# Nanobody replacements against a BppU N-terminal domain-containing protein

An asparagine on one of the target's strands sits amid the site discussed here, with hydrophobic and charged neighbours nearby. The target is a BppU N-terminal domain-containing protein, possibly just one domain of it, and the binder is a nanobody. All structures and binding outcomes were computed, not measured.

Target sequence: MDEVQLTKGDSLNFIFEIEETKQDLESCFFTCVKNKGDTNYAFIKSLNNGIKKVKTTGNSVIYSVRVAPEDTKNLDGTEYFAELKIKIDNDVFTPFQIILKFIDSIYKGVV

Starting nanobody: QVKLEESGGGLVQAGGSLRLSCAASGSTSSIFVMGWFRQAPGKEREFVADIDFLIDETYYADSVKGRFTIYRDNYKNTVYLQMNSLKPEDTAVYYCNAQHMRSNERYWGQGTQVTVSS

Predicted structure:
Amino acid sequence: MDEVQLTKGDSLNFIFEIEETKQDLESCFFTCVKNKGDTNYAFIKSLNNGIKKVKTTGNSVIYSVRVAPEDTKNLDGTEYFAELKIKIDNDVFTPFQIILKFIDSIYKGVV
Amino acid sequence: QVKLEESGGGLVQAGGSLRLSCAASGSTSSIFVMGWFRQAPGKEREFVADIDFLIDETYYADSVKGRFTIYRDNYKNTVYLQMNSLKPEDTAVYYCNAQHMRSNERYWGQGTQVTVSS
Repeated sequence: MDEVQLTKGDSLNFIFEIEETKQDLESCFFTCVKNKGDTNYAFIKSLNNGIKKVKTTGNSVIYSVRVAPEDTKNLDGTEYFAELKIKIDNDVFTPFQIILKFIDSIYKGVV
Repeated sequence: QVKLEESGGGLVQAGGSLRLSCAASGSTSSIFVMGWFRQAPGKEREFVADIDFLIDETYYADSVKGRFTIYRDNYKNTVYLQMNSLKPEDTAVYYCNAQHMRSNERYWGQGTQVTVSS
């Protein structure tokens, strides 16, 4: 599982690509939990609420995901699990899962 | 790889305006988000505003909405922060930030001081 490091209160933006289709997603969720199997989300993003289509290119569709500063600045843990789930043609897929690892601000010595 | 050069800070009276600039140079083709954070003495760094170049969307902290405007120059890899109706609470070092599209790398400028006197 890939690991992404960031500071709480930073934004995180990334893209993902759905290959071999020109069809828009029916639904899409980027969910973050403190412990695997939790049903209480630390945050959740969805289409038009943090996830937007960028464009269709050839046989692919590209989406952008934003984790906003407000989603992370008040989290109390240091390691979280996030996953992307998509629905297309009535089928549900989990294209990737990541670990969000929160580290101290790189500016602690700048004050 | 990516260098961020900030300018436009200074001293201004409350109610005044400043425009900050940040120019990105180097390997900029994969930069898709640029924006601003600020840090006042003894405070944690806080988000101010950013712009996503792929979807042309801007985002603002609640404390600056309606007073600050972020925008870009597409041809110069430069973003601007127009700061209007400045308050003493806006006094801080303002840092430009850039996000790389696929590498999870973040780039930071050296900061520019904004001081708002009452």

Numbering runs sequentially along each chain rather than following an antibody scheme. Every replacement was made in the nanobody, on the working design, meaning the best one so far.

## 1. Tyr59Asp, Gln99Ser

Tyr59 in CDR2 rested against target Arg66, while Gln99 in CDR3 hydrogen-bonded to target Ser11 and Asn13. The variant was predicted to fall far short of the starting design. No reliable complex emerged; perhaps serine was too short to bridge both partners, or the ring was missed.

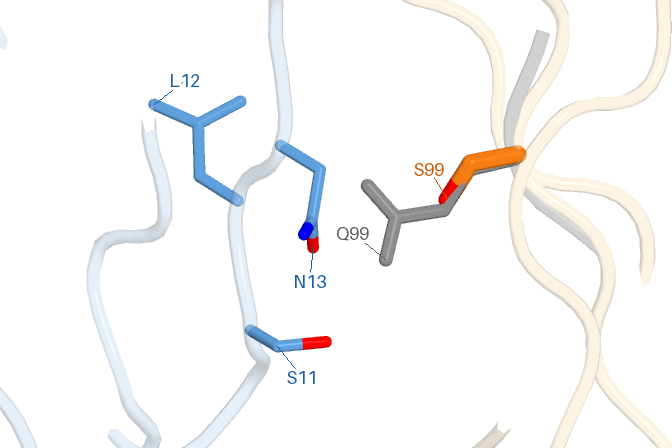
Gln99Ser overlaid on the earlier pose near target Ser11 and Asn13, with the old side chain gray, the new one orange and target residues blue. Dashes in these pictures mark polar contacts in a single prediction; the text counts only contacts that most of the models share.

## 2. Asp50Gln, Glu57Tyr, Tyr59Asp

In CDR2, Asp50 hydrogen-bonded to target Ser11 and formed a salt bridge with Arg66. Glu57 paired with target Lys52, and Tyr59 touched Arg66. This was probably a much worse binder. Its placement was uncertain, plausibly because both salt-bridging acids were gone.

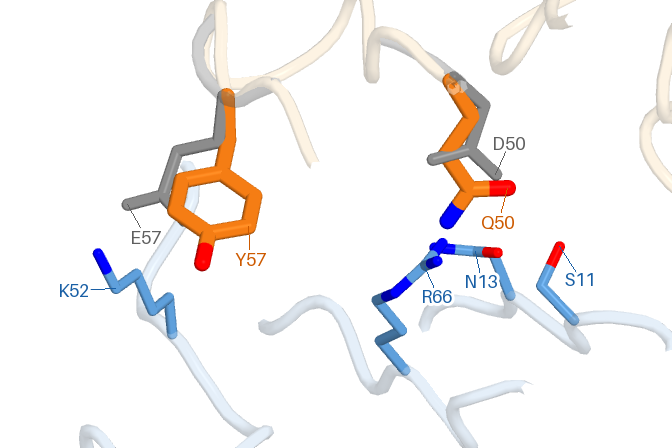
Asp50Gln and Glu57Tyr overlaid on the earlier pose, with target Ser11, Lys52 and Arg66.

## 3. Gln99Asn, Arg106Leu

Gln99 bonded to target Ser11 and Asn13; Arg106, also in CDR3, engaged target Asp10 and the Ser11 backbone. The prediction was poorer binding, with no dependable pose. Asparagine shortens the amide's reach and leucine cannot pair with an acid, so either could have contributed.

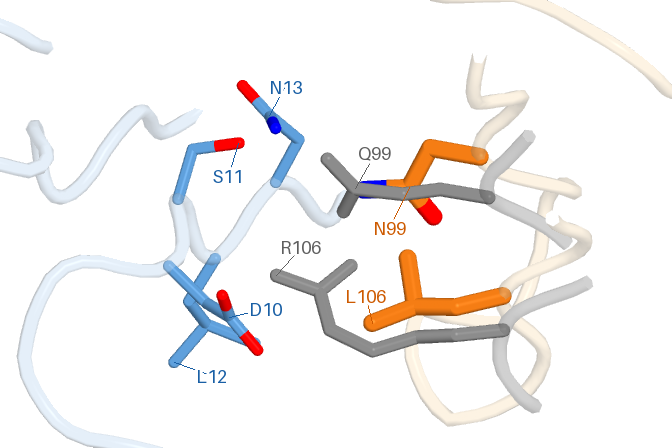
Gln99Asn and Arg106Leu beside target Asp10, Ser11 and Asn13.

## 4. Phe32Ile, Met101Ile

Phe32 in CDR1 lay against target Asn13 and Phe14, and Met101 in CDR3 against target Ile15. Binding probably improved, and this became the working design. Ile32 touched only Asn13, while Ile101 still met Ile15. The nanobody also lost a Gln99 hydrogen bond to Asn13 and Arg106's salt bridge, so the contacts do not explain the gain.

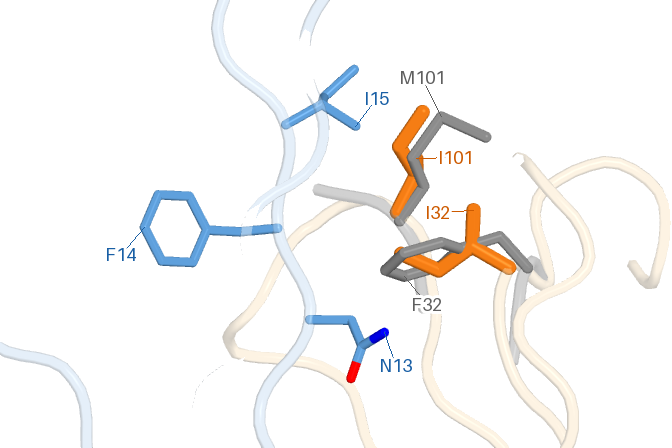
Phe32Ile and Met101Ile along target Asn13, Phe14 and Ile15.

## 5. Asp52Asn, Leu54Phe, Ser103Ala

In CDR2, Asp52 hydrogen-bonded to target Asn13 and Leu54 touched target Val54. Ser103 in CDR3 only grazed target Val4, Leu12 and Phe14. The variant outperformed the working design in prediction, and all three replacements were kept.

Asn52 now bonded to target Ser64, Phe54 covered target Ile15 and Val54, and Ala103 settled against target Phe14. Elsewhere, Ile32 reached Phe14, framework Arg45 bonded to target Thr7, and Gln99 regained its bond to Asn13. Better hydrophobic coverage may have helped, though no replacement can be credited alone.

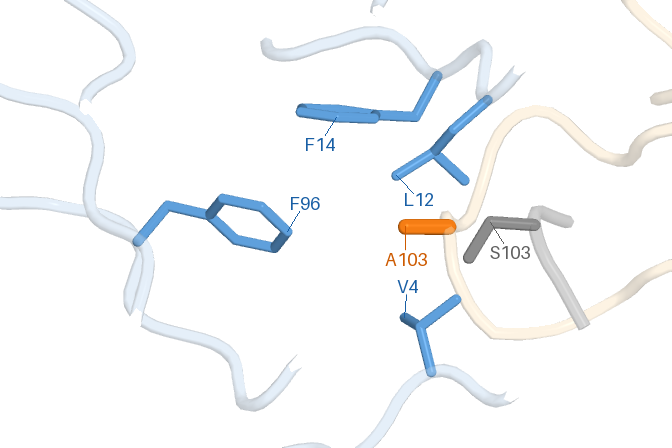
Ser103Ala among target Val4, Leu12, Phe14 and Phe96.

## 6. Phe54His, Gln99Leu

Phe54 covered target Ile15 and Val54, and Gln99 bonded to both backbone and side chains of target Ser11 and Asn13. The result was probably a far weaker binder, and it could not be placed confidently. Histidine brings polarity to a greasy patch, while leucine's side chain cannot hydrogen-bond.

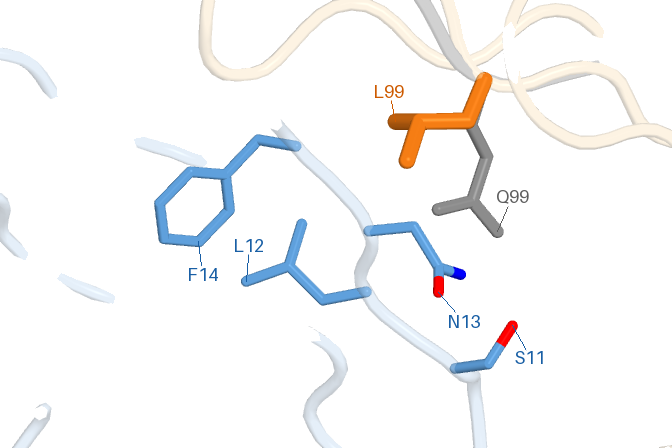
Gln99Leu overlaid on the earlier pose, beside target Ser11 through Phe14.

## 7. Asp50Glu, Ile55Tyr, Ile101Leu

Asp50 linked target Ser11 and Arg66, and Ile55 in CDR2 touched target Val54. Ile101 lay against target Ile15, their backbones hydrogen-bonded. The computed verdict was much poorer binding, without a trustworthy pose. Charge was preserved, so a longer acid, a bulkier ring or altered branching may have spoiled the fit.

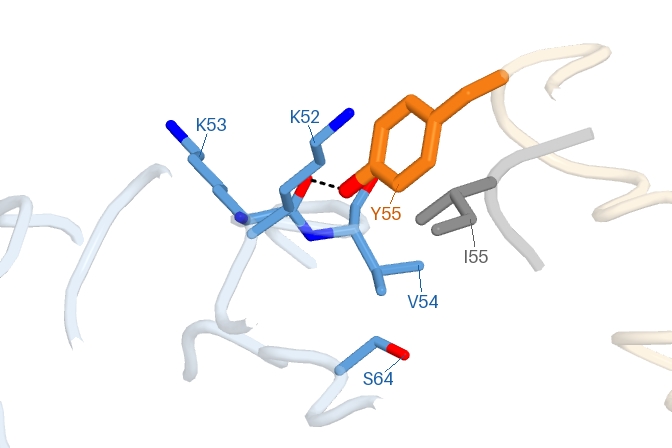
Ile55Tyr near target Lys52, Val54 and Ser64.

## 8. Asp50Phe, Gln99Ile, Ala103Lys

Asp50 and Gln99 shared target Ser11 and also held Arg66 and Asn13, respectively; Ala103 touched target Phe14. Binding probably deteriorated sharply. No clear pose resulted, perhaps because hydrophobic groups now faced polar partners and a charge faced a hydrophobic one.

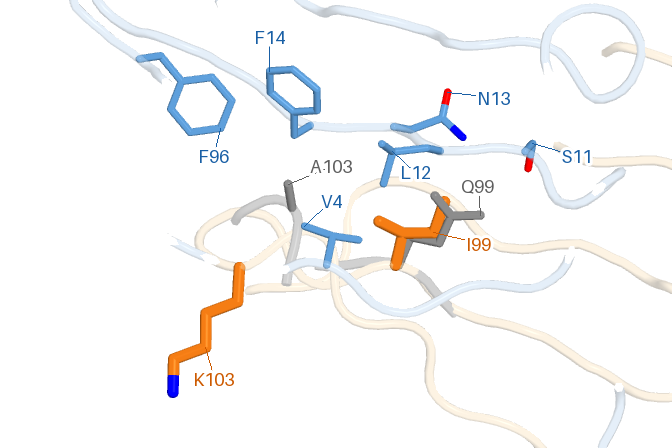
Gln99Ile and Ala103Lys overlaid on the earlier pose, with target Ser11, Asn13 and Phe14.

## 9. Ile32Ser, Gln99Val

Ile32 leaned on target Asn13 and Phe14, next to Gln99's bonds with Ser11 and Asn13. The modelled variant greatly underperformed the working design and found no convincing placement. Both side chains shrank, likely sacrificing packing and hydrogen bonds along the same stretch.

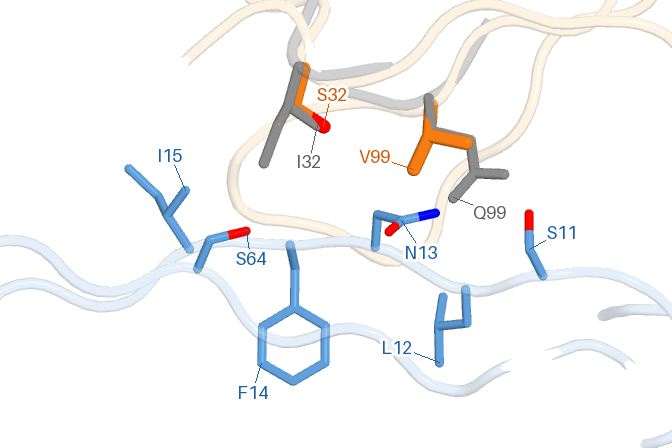
Gln99Val and Ile32Ser overlaid on the earlier pose, along target Ser11 through Ile15.

## 10. Asn52Gly, Phe54Asp

Asn52 bonded to target Ser64, and Phe54 covered target Ile15 and Val54. This was probably a much worse binder, with its pose unresolved. Glycine has no side chain to bond with, and burying aspartate against aliphatic groups would be costly.

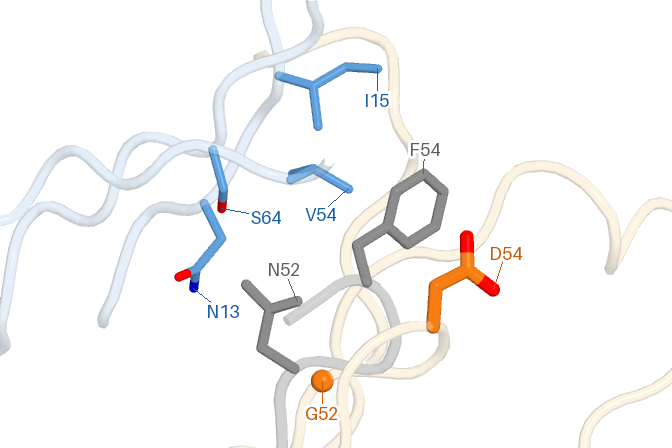
Phe54Asp and Asn52Gly overlaid on the earlier pose, with target Ile15, Val54 and Ser64.

## 11. Ile32Phe, Glu105Lys

Ile32 touched target Asn13 and Phe14, whereas Glu105 in CDR3 had no consistent partner. The prediction was improved binding, and both replacements entered the working design.

The restored Phe32 spanned target Asn13, Phe14 and Ile15; Lys105 had no lasting contact. Broader ring packing is a plausible reason, but an indirect effect of the charge reversal cannot be excluded. Phenylalanine's earlier removal had also accompanied a gain, so its value may depend on its neighbours.

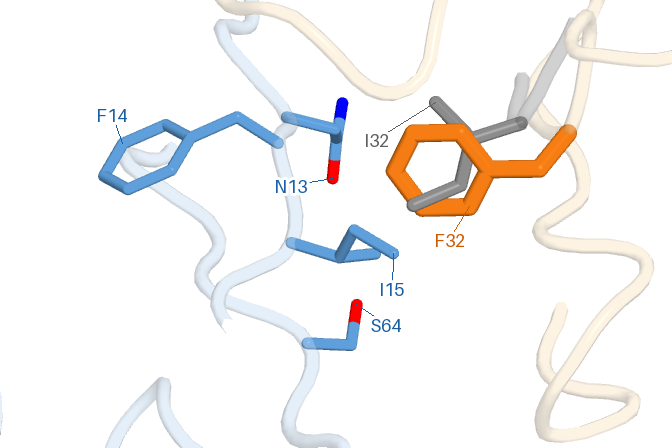
Ile32Phe beside target Asn13, Phe14 and Ile15.

## 12. Val33Ala, Arg106Leu

Val33 in CDR1 touched target Asn13. Arg106, again paired with target Asp10, also bonded to the Ser11 backbone and lay against Leu12. Binding probably weakened greatly, and no reliable complex formed. Leucine might preserve some packing but neither polar interaction, while alanine offers Asn13 less cover.

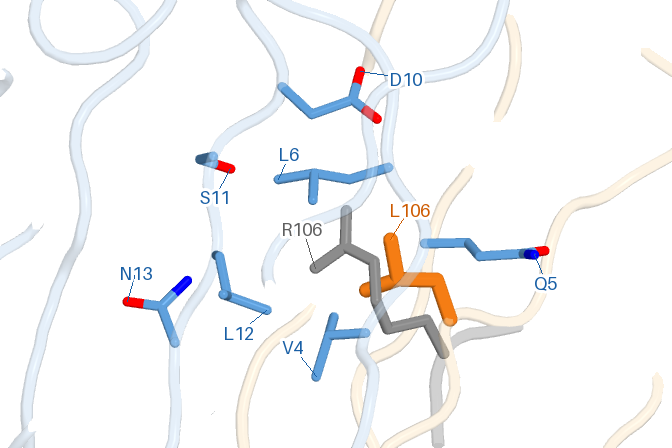
Arg106Leu near target Asp10, Ser11 and Leu12.

## 13. Glu57Lys, Ile101Leu

Glu57 formed a salt bridge with target Lys52, and Ile101 met target Ile15 through side chain and backbone. The variant was predicted to trail the working design badly, with no settled pose. Lysine facing lysine suggests repulsion, and leucine may support strand-like backbone pairing less well than β-branched isoleucine.

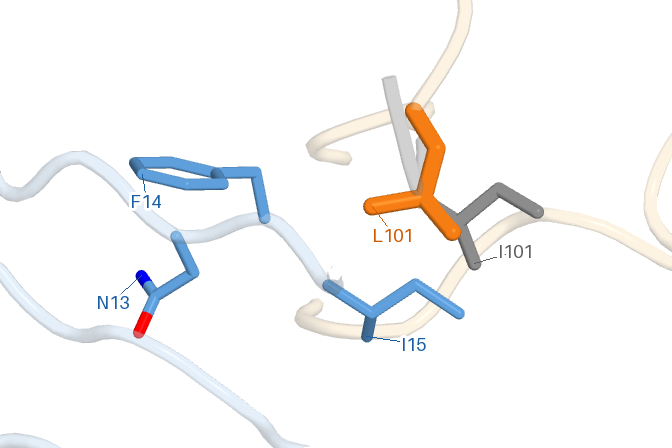
Ile101Leu overlaid on the earlier pose, beside target Asn13, Phe14 and Ile15.

## 14. Asp50Asn, Tyr59Asp

Asp50 and Tyr59 both contacted target Arg66, with Asp50 also bonding to Ser11. This was probably a far poorer binder, lacking a credible placement. Moving the negative charge to position 59 apparently could not substitute for the original acid and ring.

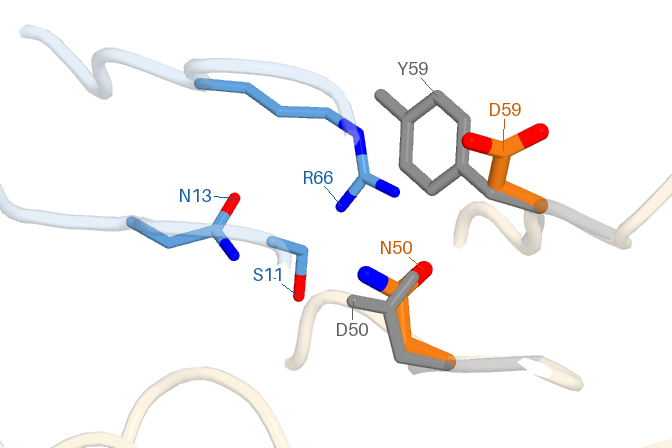
Asp50Asn and Tyr59Asp overlaid on the earlier pose, with target Ser11, Asn13 and Arg66.

## 15. Asp50Gly, Ile55Glu, Glu57Thr

Asp50 held target Ser11 and Arg66, Ile55 touched target Lys52 and Val54, and Glu57 paired with Lys52. Much poorer binding was expected from the model, whose pose was doubtful. A new acid near Lys52 seemingly could not offset losing two salt bridges and a hydrophobic contact.

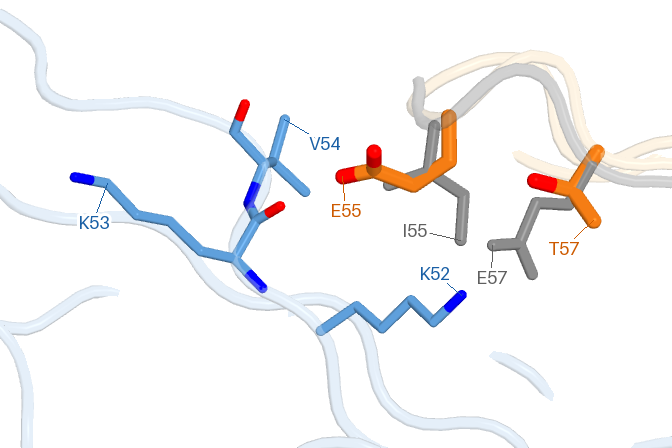
Ile55Glu and Glu57Thr overlaid on the earlier pose, beside target Lys52, Lys53 and Val54.

## 16. Asp50Leu, Tyr59Ser

Asp50 bridged target Ser11 and Arg66, and Tyr59 flanked that arginine. Binding probably fell steeply, and the nanobody had no well-defined position. Arg66 would have lost both its countercharge and its aromatic neighbour.

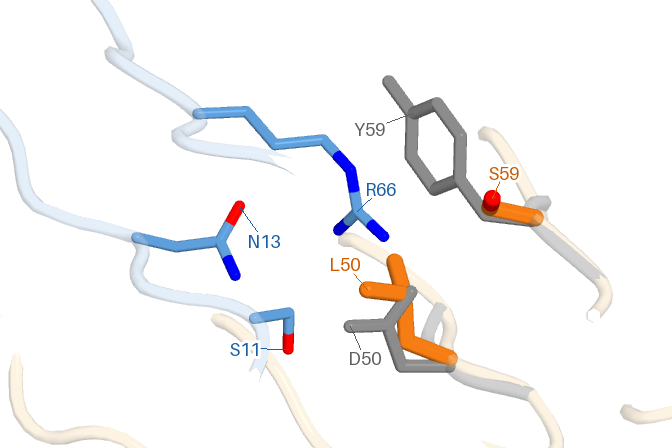
Asp50Leu and Tyr59Ser overlaid on the earlier pose, with target Ser11, Asn13 and Arg66.

## What this target wants from a binder

The best design was variant 11, predicted to bind far better than the start, with a confidently modelled interface. It carried Asp52Asn, Leu54Phe, Met101Ile, Ser103Ala and Glu105Lys.

Final nanobody: QVKLEESGGGLVQAGGSLRLSCAASGSTSSIFVMGWFRQAPGKEREFVADINFFIDETYYADSVKGRFTIYRDNYKNTVYLQMNSLKPEDTAVYYCNAQHIRANKRYWGQGTQVTVSS

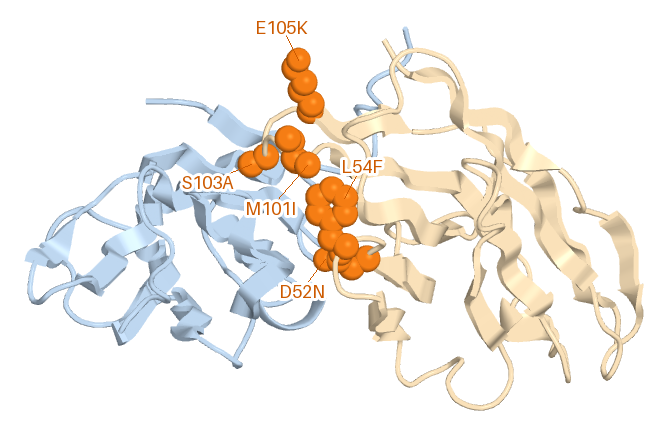
The final complex, with the target pale blue, the nanobody pale orange and side chains differing from the start as orange spheres.

Every variant combined replacements, so individual preferences remain inferences. The predictions favor a polar core: nanobody Gln99 bonding to target Ser11 and Asn13, and Asp50 linking Ser11 with Arg66, flanked by Tyr59. They also favor complementary charges, with nanobody Glu57 at target Lys52, and Arg45 and Arg106 at target Asp10.

Around that core, the models favor hydrophobic cover from nanobody Phe32, Val33, Phe54, Ile55, Ile101 and a small Ala103 over target Asn13, Phe14, Ile15 and Val54, with nanobody Asn52 bonding to target Ser64.

They argue against replacing Asp50 or Gln99, since even close relatives appeared only in variants with poorer predicted binding. They likewise disfavor removing the ring at 59, neutralizing or reversing the paired charges, and putting polar groups against the hydrophobic patch.